User: The target is a bacterial HTH asnC-type domain-containing protein.

Target sequence: MDETDRTIVRRLQQDARLSNRQLARELGVADSTCLARVAALQDRGVITGFHAAVDLGGIGRSVQAHVSIKIRPQALPTASAFCDAVADLPDVIAVYMVTGEADLLAHVAVPTTDELREFVLQLARRPEIADIRSSIIYLSRRAKVIEPVDGP

Starting binder: GFEELLEELRRLKAAYEPLAEGISEEDFERHRRARVSIVRRLMRAAKGVSEELEVFLFLMHKHVRQGGKETFLELLETAVDYIEKFIRENQ

All structures and outcomes here are computed predictions, not measurements.

What happens when the binder takes the mutations Glu52Met, Gln66Ile and Glu74Met?

Advisor: The modelled interface deteriorates. Gln66, on binder helix 3, hydrogen-bonds to the target's Lys70 and Gly100 backbone, whereas isoleucine only grazes target Glu101. Binder Met52 stays peripheral, and Met74 gains packing against target Pro73 and Gln74. The lost hydrogen bonds may outweigh that gain.

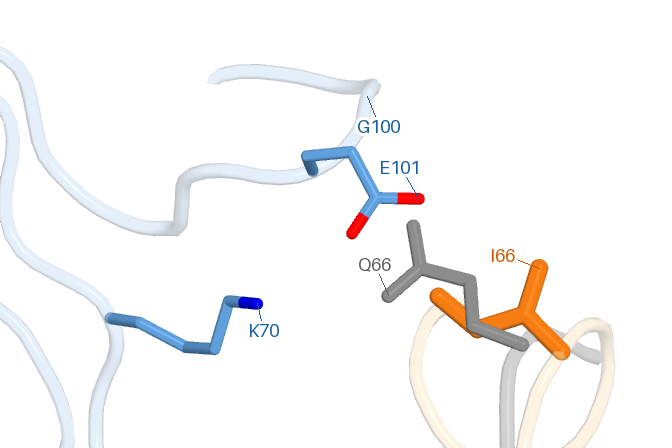
Gln66Ile, with the old side chain gray, the new one orange, and target Lys70, Gly100 and Glu101 blue. Dashes in these pictures mark polar contacts in a single prediction; the text goes by what most predictions agree on, which may be fewer bonds.

User: What about Lys62Val with Tyr82Ile?

Advisor: This pair is predicted to be damaging. Binder Lys62 forms a salt bridge with target Asp103 and hydrogen-bonds to the target backbone at Val98, Gly100 and Ala102, which valine's side chain cannot do. Tyr82, on binder helix 4, rests against target Pro77. The variant has no reliable placement, and either mutation could contribute.

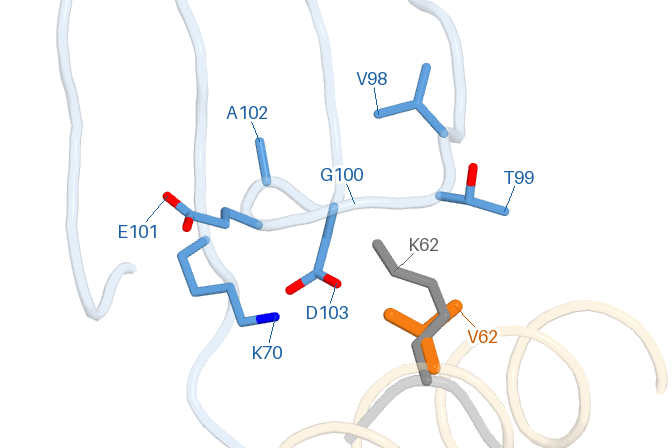
Lys62Val beside target Lys70 and Val98 through Asp103.

User: And Phe58His with Met60Arg?

Advisor: The modelled interface deteriorates sharply, leaving no dependable arrangement. Binder Phe58 lies against target Met97, Val98 and Thr99, while Met60 only brushes target Leu76. A smaller, more polar histidine may cover that patch poorly, though the arginine could also matter.

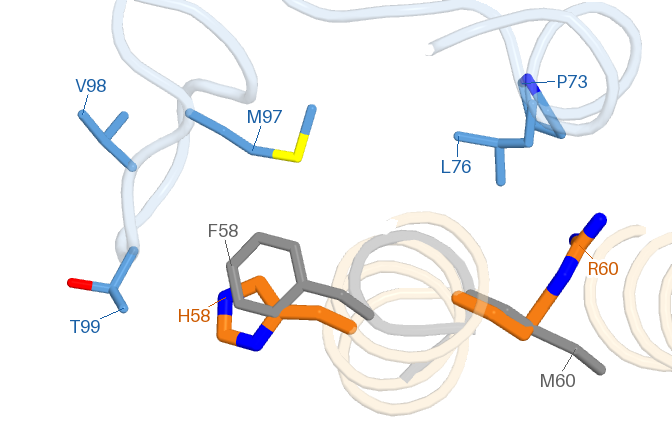
Phe58His and Met60Arg near target Leu76, Met97, Val98 and Thr99.

User: How do Phe56His and His63Asp fare?

Advisor: They are predicted to be severely damaging. Binder Phe56 covers target Leu76 and Pro77, while His63 touches the target's Lys70 and Leu76 and hydrogen-bonds to its Asp103. The new contacts cannot be established, but aspartate might repel Asp103, and histidine offers a less hydrophobic surface than phenylalanine.

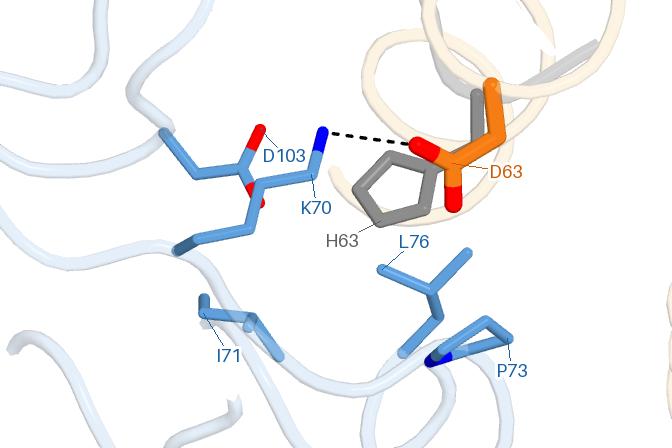
His63Asp near target Lys70, Leu76 and Asp103.

User: What do Leu59Val and His63Asn do?

Advisor: The modelled interface deteriorates greatly, and the binder's placement becomes uncertain. Binder Leu59 normally sits against target Leu76, Met97 and Asp103. Both replacements are shorter, so they may fail to reach the surface that leucine and histidine fill.

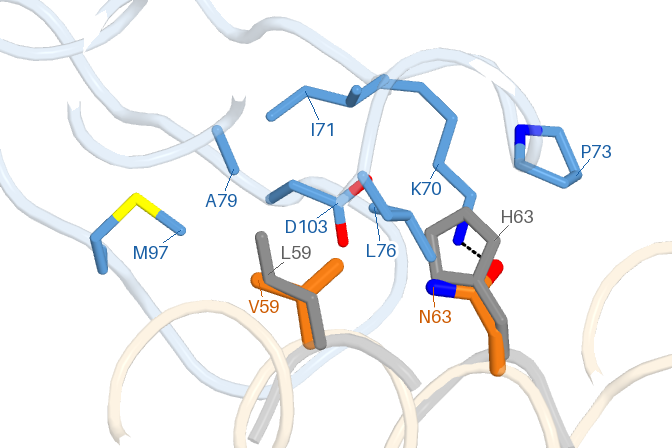
Leu59Val and His63Asn near target Leu76, Met97 and Asp103.

User: What about Glu51Leu, His63Phe and Thr78Gln?

Advisor: Together they are predicted to be highly damaging, with no trustworthy complex. Phenylalanine keeps a ring at binder position 63 but cannot hydrogen-bond to target Asp103. That is only one possible cause, since the binder also loses Thr78, which meets target Pro77, and Glu51, which skims target Ser80.

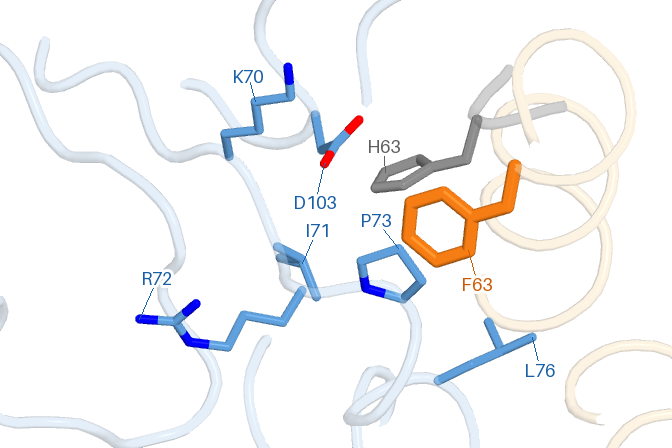
His63Phe beside target Lys70, Pro73, Leu76 and Asp103.

User: And Glu51Tyr with Phe58Trp?

Advisor: This variant is predicted to be tolerated, with no clear gain, so it is not kept. Binder Trp58 retains the packing against target Met97, Val98 and Thr99, suggesting room for a larger ring. Binder Tyr51 meets target Ser80 more fully than glutamate does.

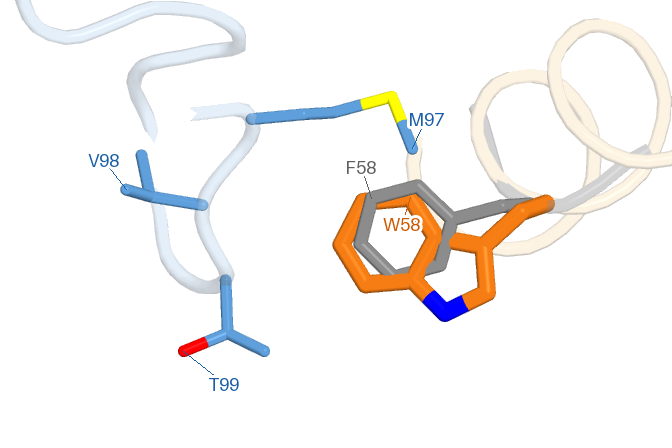
Phe58Trp beside target Met97, Val98 and Thr99.

User: What happens with Phe56Asp and Phe58Tyr?

Advisor: The modelled interface deteriorates steeply, and no convincing complex emerges. Aspartate replaces the binder ring covering target Leu76 and Pro77 with a charge, which is probably costly to bury. The effect of tyrosine's added hydroxyl cannot be separated from this.

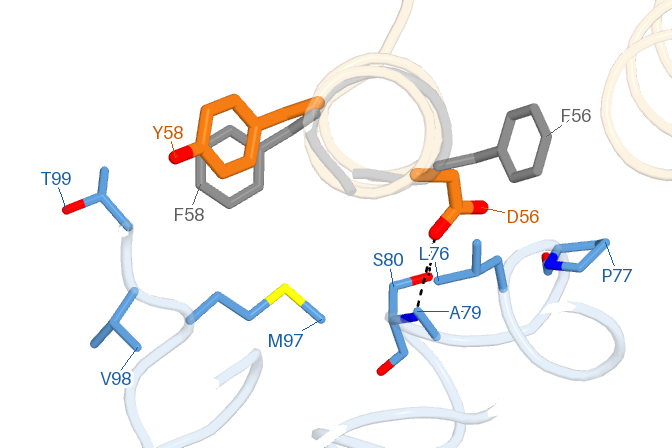
Phe56Asp and Phe58Tyr near target Leu76, Pro77 and Met97 through Thr99.

User: How about Leu59Trp and Thr78Val?

Advisor: The modelled interface holds about level, and the starting binder remains the running best. Binder Trp59 keeps leucine's partners and adds target Ile71, Ala79 and Leu104, while Val78 still meets target Pro77. Losses elsewhere, including binder Val55 against target Ser80, may offset the wider packing.

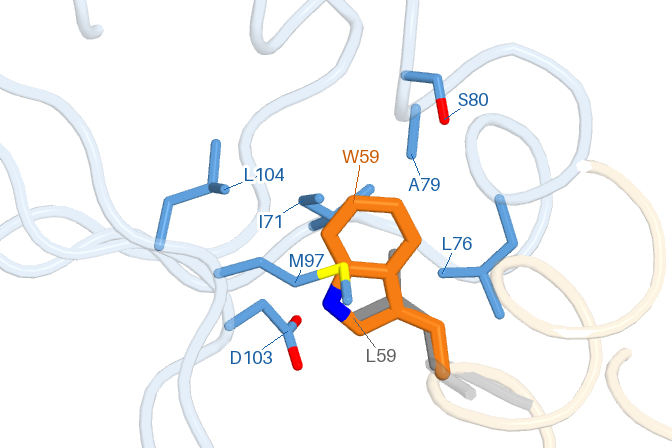
Leu59Trp among target Ile71, Leu76, Ala79, Met97, Asp103 and Leu104.

User: What of Arg35Met, His61Leu and His63Tyr?

Advisor: These are predicted to be tolerated, without displacing the running best. Binder positions 35 and 61 make no lasting target contact. Binder Tyr63 keeps a hydrogen bond to target Asp103 and adds one to the target's Ile71 backbone. This position may prefer a ring that can hydrogen-bond, a combination aspartate, asparagine and phenylalanine all lack.

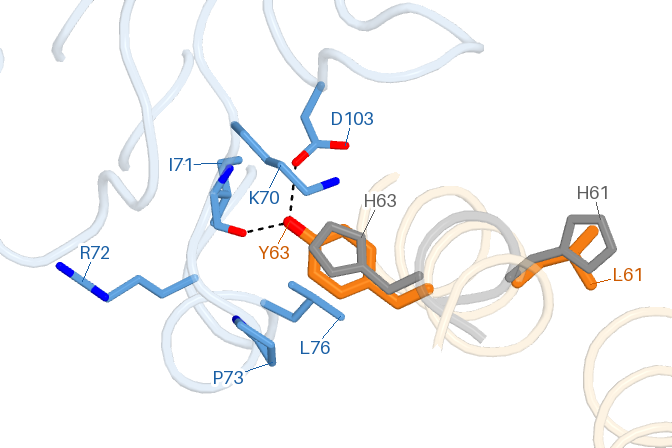
His63Tyr and His61Leu, with target Ile71, Pro73, Leu76 and Asp103.

User: And Val55Ile with Thr78Ile?

Advisor: The modelled interface improves, making this variant the running best. Binder Ile55 keeps valine's contacts with target Ser80 and Met97, though not Ala79. Binder Ile78 extends beyond target Pro77 to Pro73 and Gln74, and binder Glu74 gains a hydrogen bond to that glutamine. Fuller hydrophobic coverage of the prolines plausibly helps, but neither mutation is tested alone.

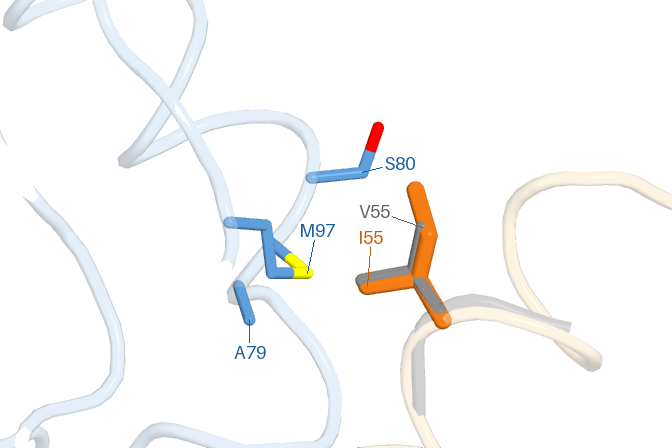
Val55Ile beside target Ala79, Ser80 and Met97.

User: On that background, what do His63Tyr, Arg65Gln and Glu77Lys do?

Advisor: They are predicted to be damaging. Binder Tyr63 again bonds to the target's Ile71 backbone, but this time not to its Asp103. Binder Gln66 also loses its hydrogen bonds to target Lys70 and Gly100. These losses may explain the result, although binder positions 65 and 77, which lack steady target contacts, could act indirectly.

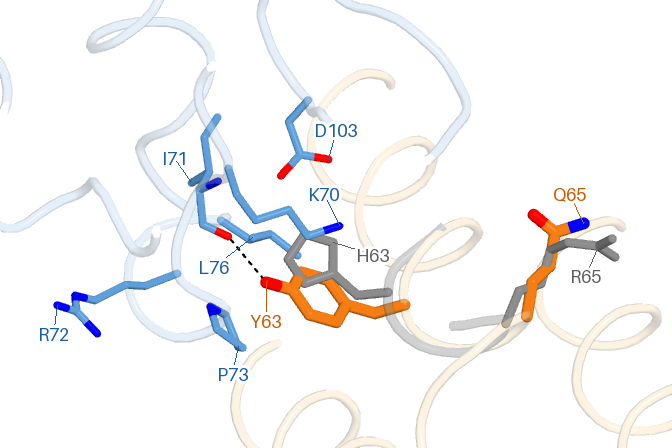
His63Tyr and Arg65Gln, with target Lys70, Ile71, Pro73 and Asp103.

User: How do Ile55Tyr, Phe56Leu and Gln66Tyr fare?

Advisor: The modelled interface deteriorates badly. Binder Tyr66 lies against target Gly100 and Glu101 without glutamine's hydrogen bonds, a likely cost. Binder positions 55 and 56 keep their partners, so the contacts do not reveal whether their altered shapes contribute.

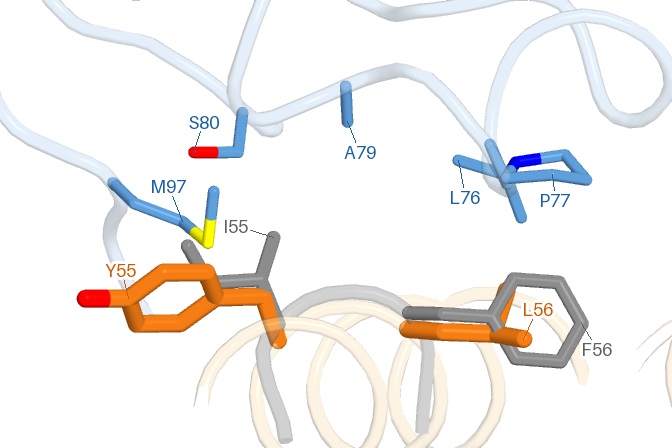
Ile55Tyr and Phe56Leu near target Leu76, Pro77, Ser80 and Met97.

User: What about Met60Trp and Ile78Asn?

Advisor: The pair is predicted to be damaging. Binder Trp60, like methionine, scarcely reaches target Leu76. Binder Asn78 trades packing against target Pro73, Gln74 and Pro77 for a hydrogen bond to the Pro73 backbone, probably a poor exchange beside nonpolar proline rings.

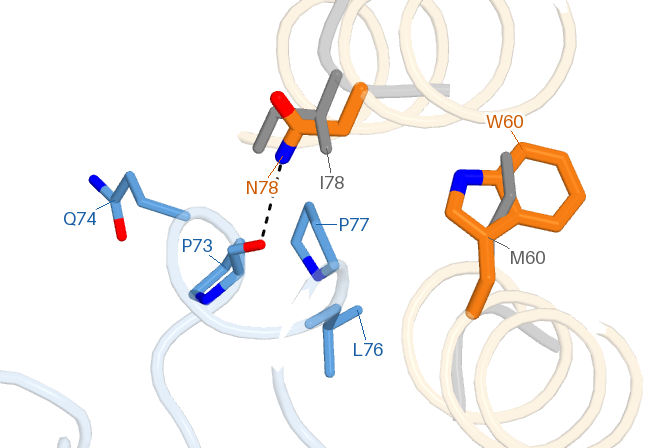
Ile78Asn and Met60Trp near target Pro73, Gln74, Leu76 and Pro77.

User: And Lys13Arg, Val36Ile and Leu75Ser?

Advisor: This combination is predicted to be advantageous and becomes the running best. Binder positions 13 and 36, on helices 1 and 2, have no persistent target contact. Binder Ser75 largely gives up leucine's packing against target Pro73, while binder His63 shifts its packing from target Lys70 to that proline. The contacts do not clearly explain the gain.

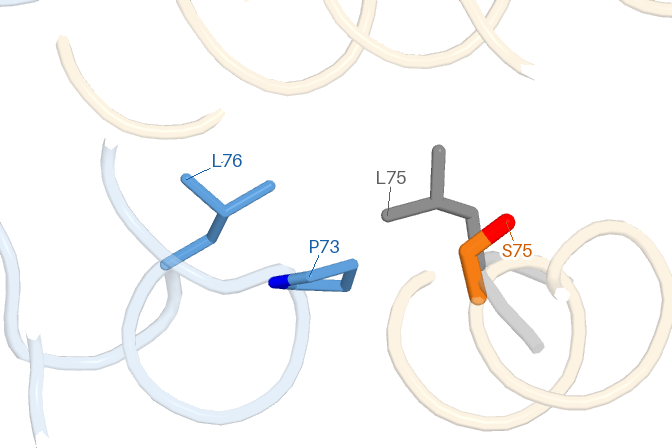
Leu75Ser near target Pro73 and Leu76.

User: What happens with Phe56Met and Leu59Glu?

Advisor: The modelled interface deteriorates severely. Binder Met56 only grazes target Leu76 and Pro77, which phenylalanine covers. Binder Glu59 loses leucine's contact with Leu76 and brings a negative charge close to target Asp103. Lost packing and repulsion probably both contribute.

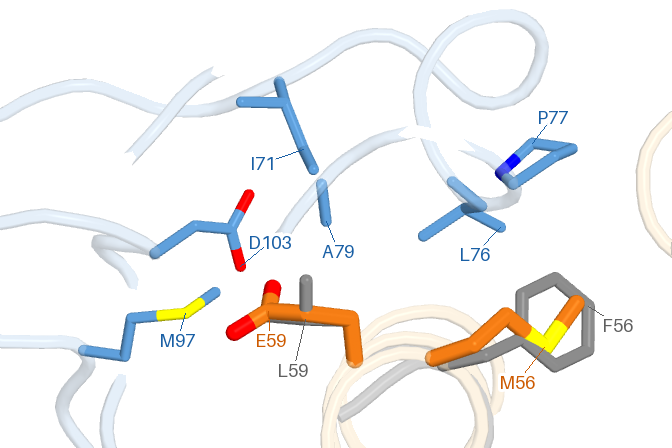
Leu59Glu and Phe56Met near target Leu76, Pro77, Met97 and Asp103.

User: Which design is best overall, and what does this target want?

Advisor: The best carries Lys13Arg, Val36Ile, Val55Ile, Leu75Ser and Thr78Ile. Its modelled interface improves greatly on the starting one and is predicted with confidence.

Final binder: GFEELLEELRRLRAAYEPLAEGISEEDFERHRRARISIVRRLMRAAKGVSEELEIFLFLMHKHVRQGGKETFLESLEIAVDYIEKFIRENQ

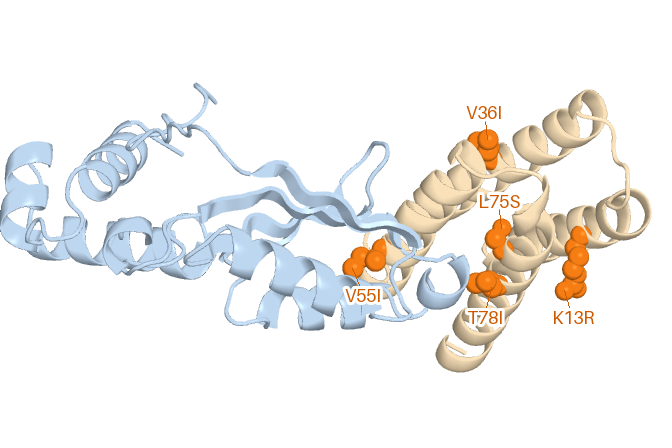
The final complex, with the target pale blue, the binder pale orange and side chains that differ from the start as orange spheres.

The predictions favor a hydrophobic face on binder helix 3, with Ile55, Phe56, Phe58 and Leu59 covering target Leu76, Pro77 and Met97 through Thr99. Tryptophan appears tolerable at 58 or 59. Alongside, they favor binder Lys62 for target Asp103 and the nearby backbone, a polar ring such as histidine at binder position 63, and binder Gln66 for target Lys70 and Gly100. On binder helix 4, Ile78 covers target Pro73 and Pro77, Tyr82 also meets Pro77, and Glu74 hydrogen-bonds to target Gln74.

Because the mutations come in groups, each preference is an inference. The predictions argue against acidic residues at binder positions 56, 59 and 63, smaller or more polar replacements on the hydrophobic face, amide side chains at 78, and losing the hydrogen bonds at 62 and 66.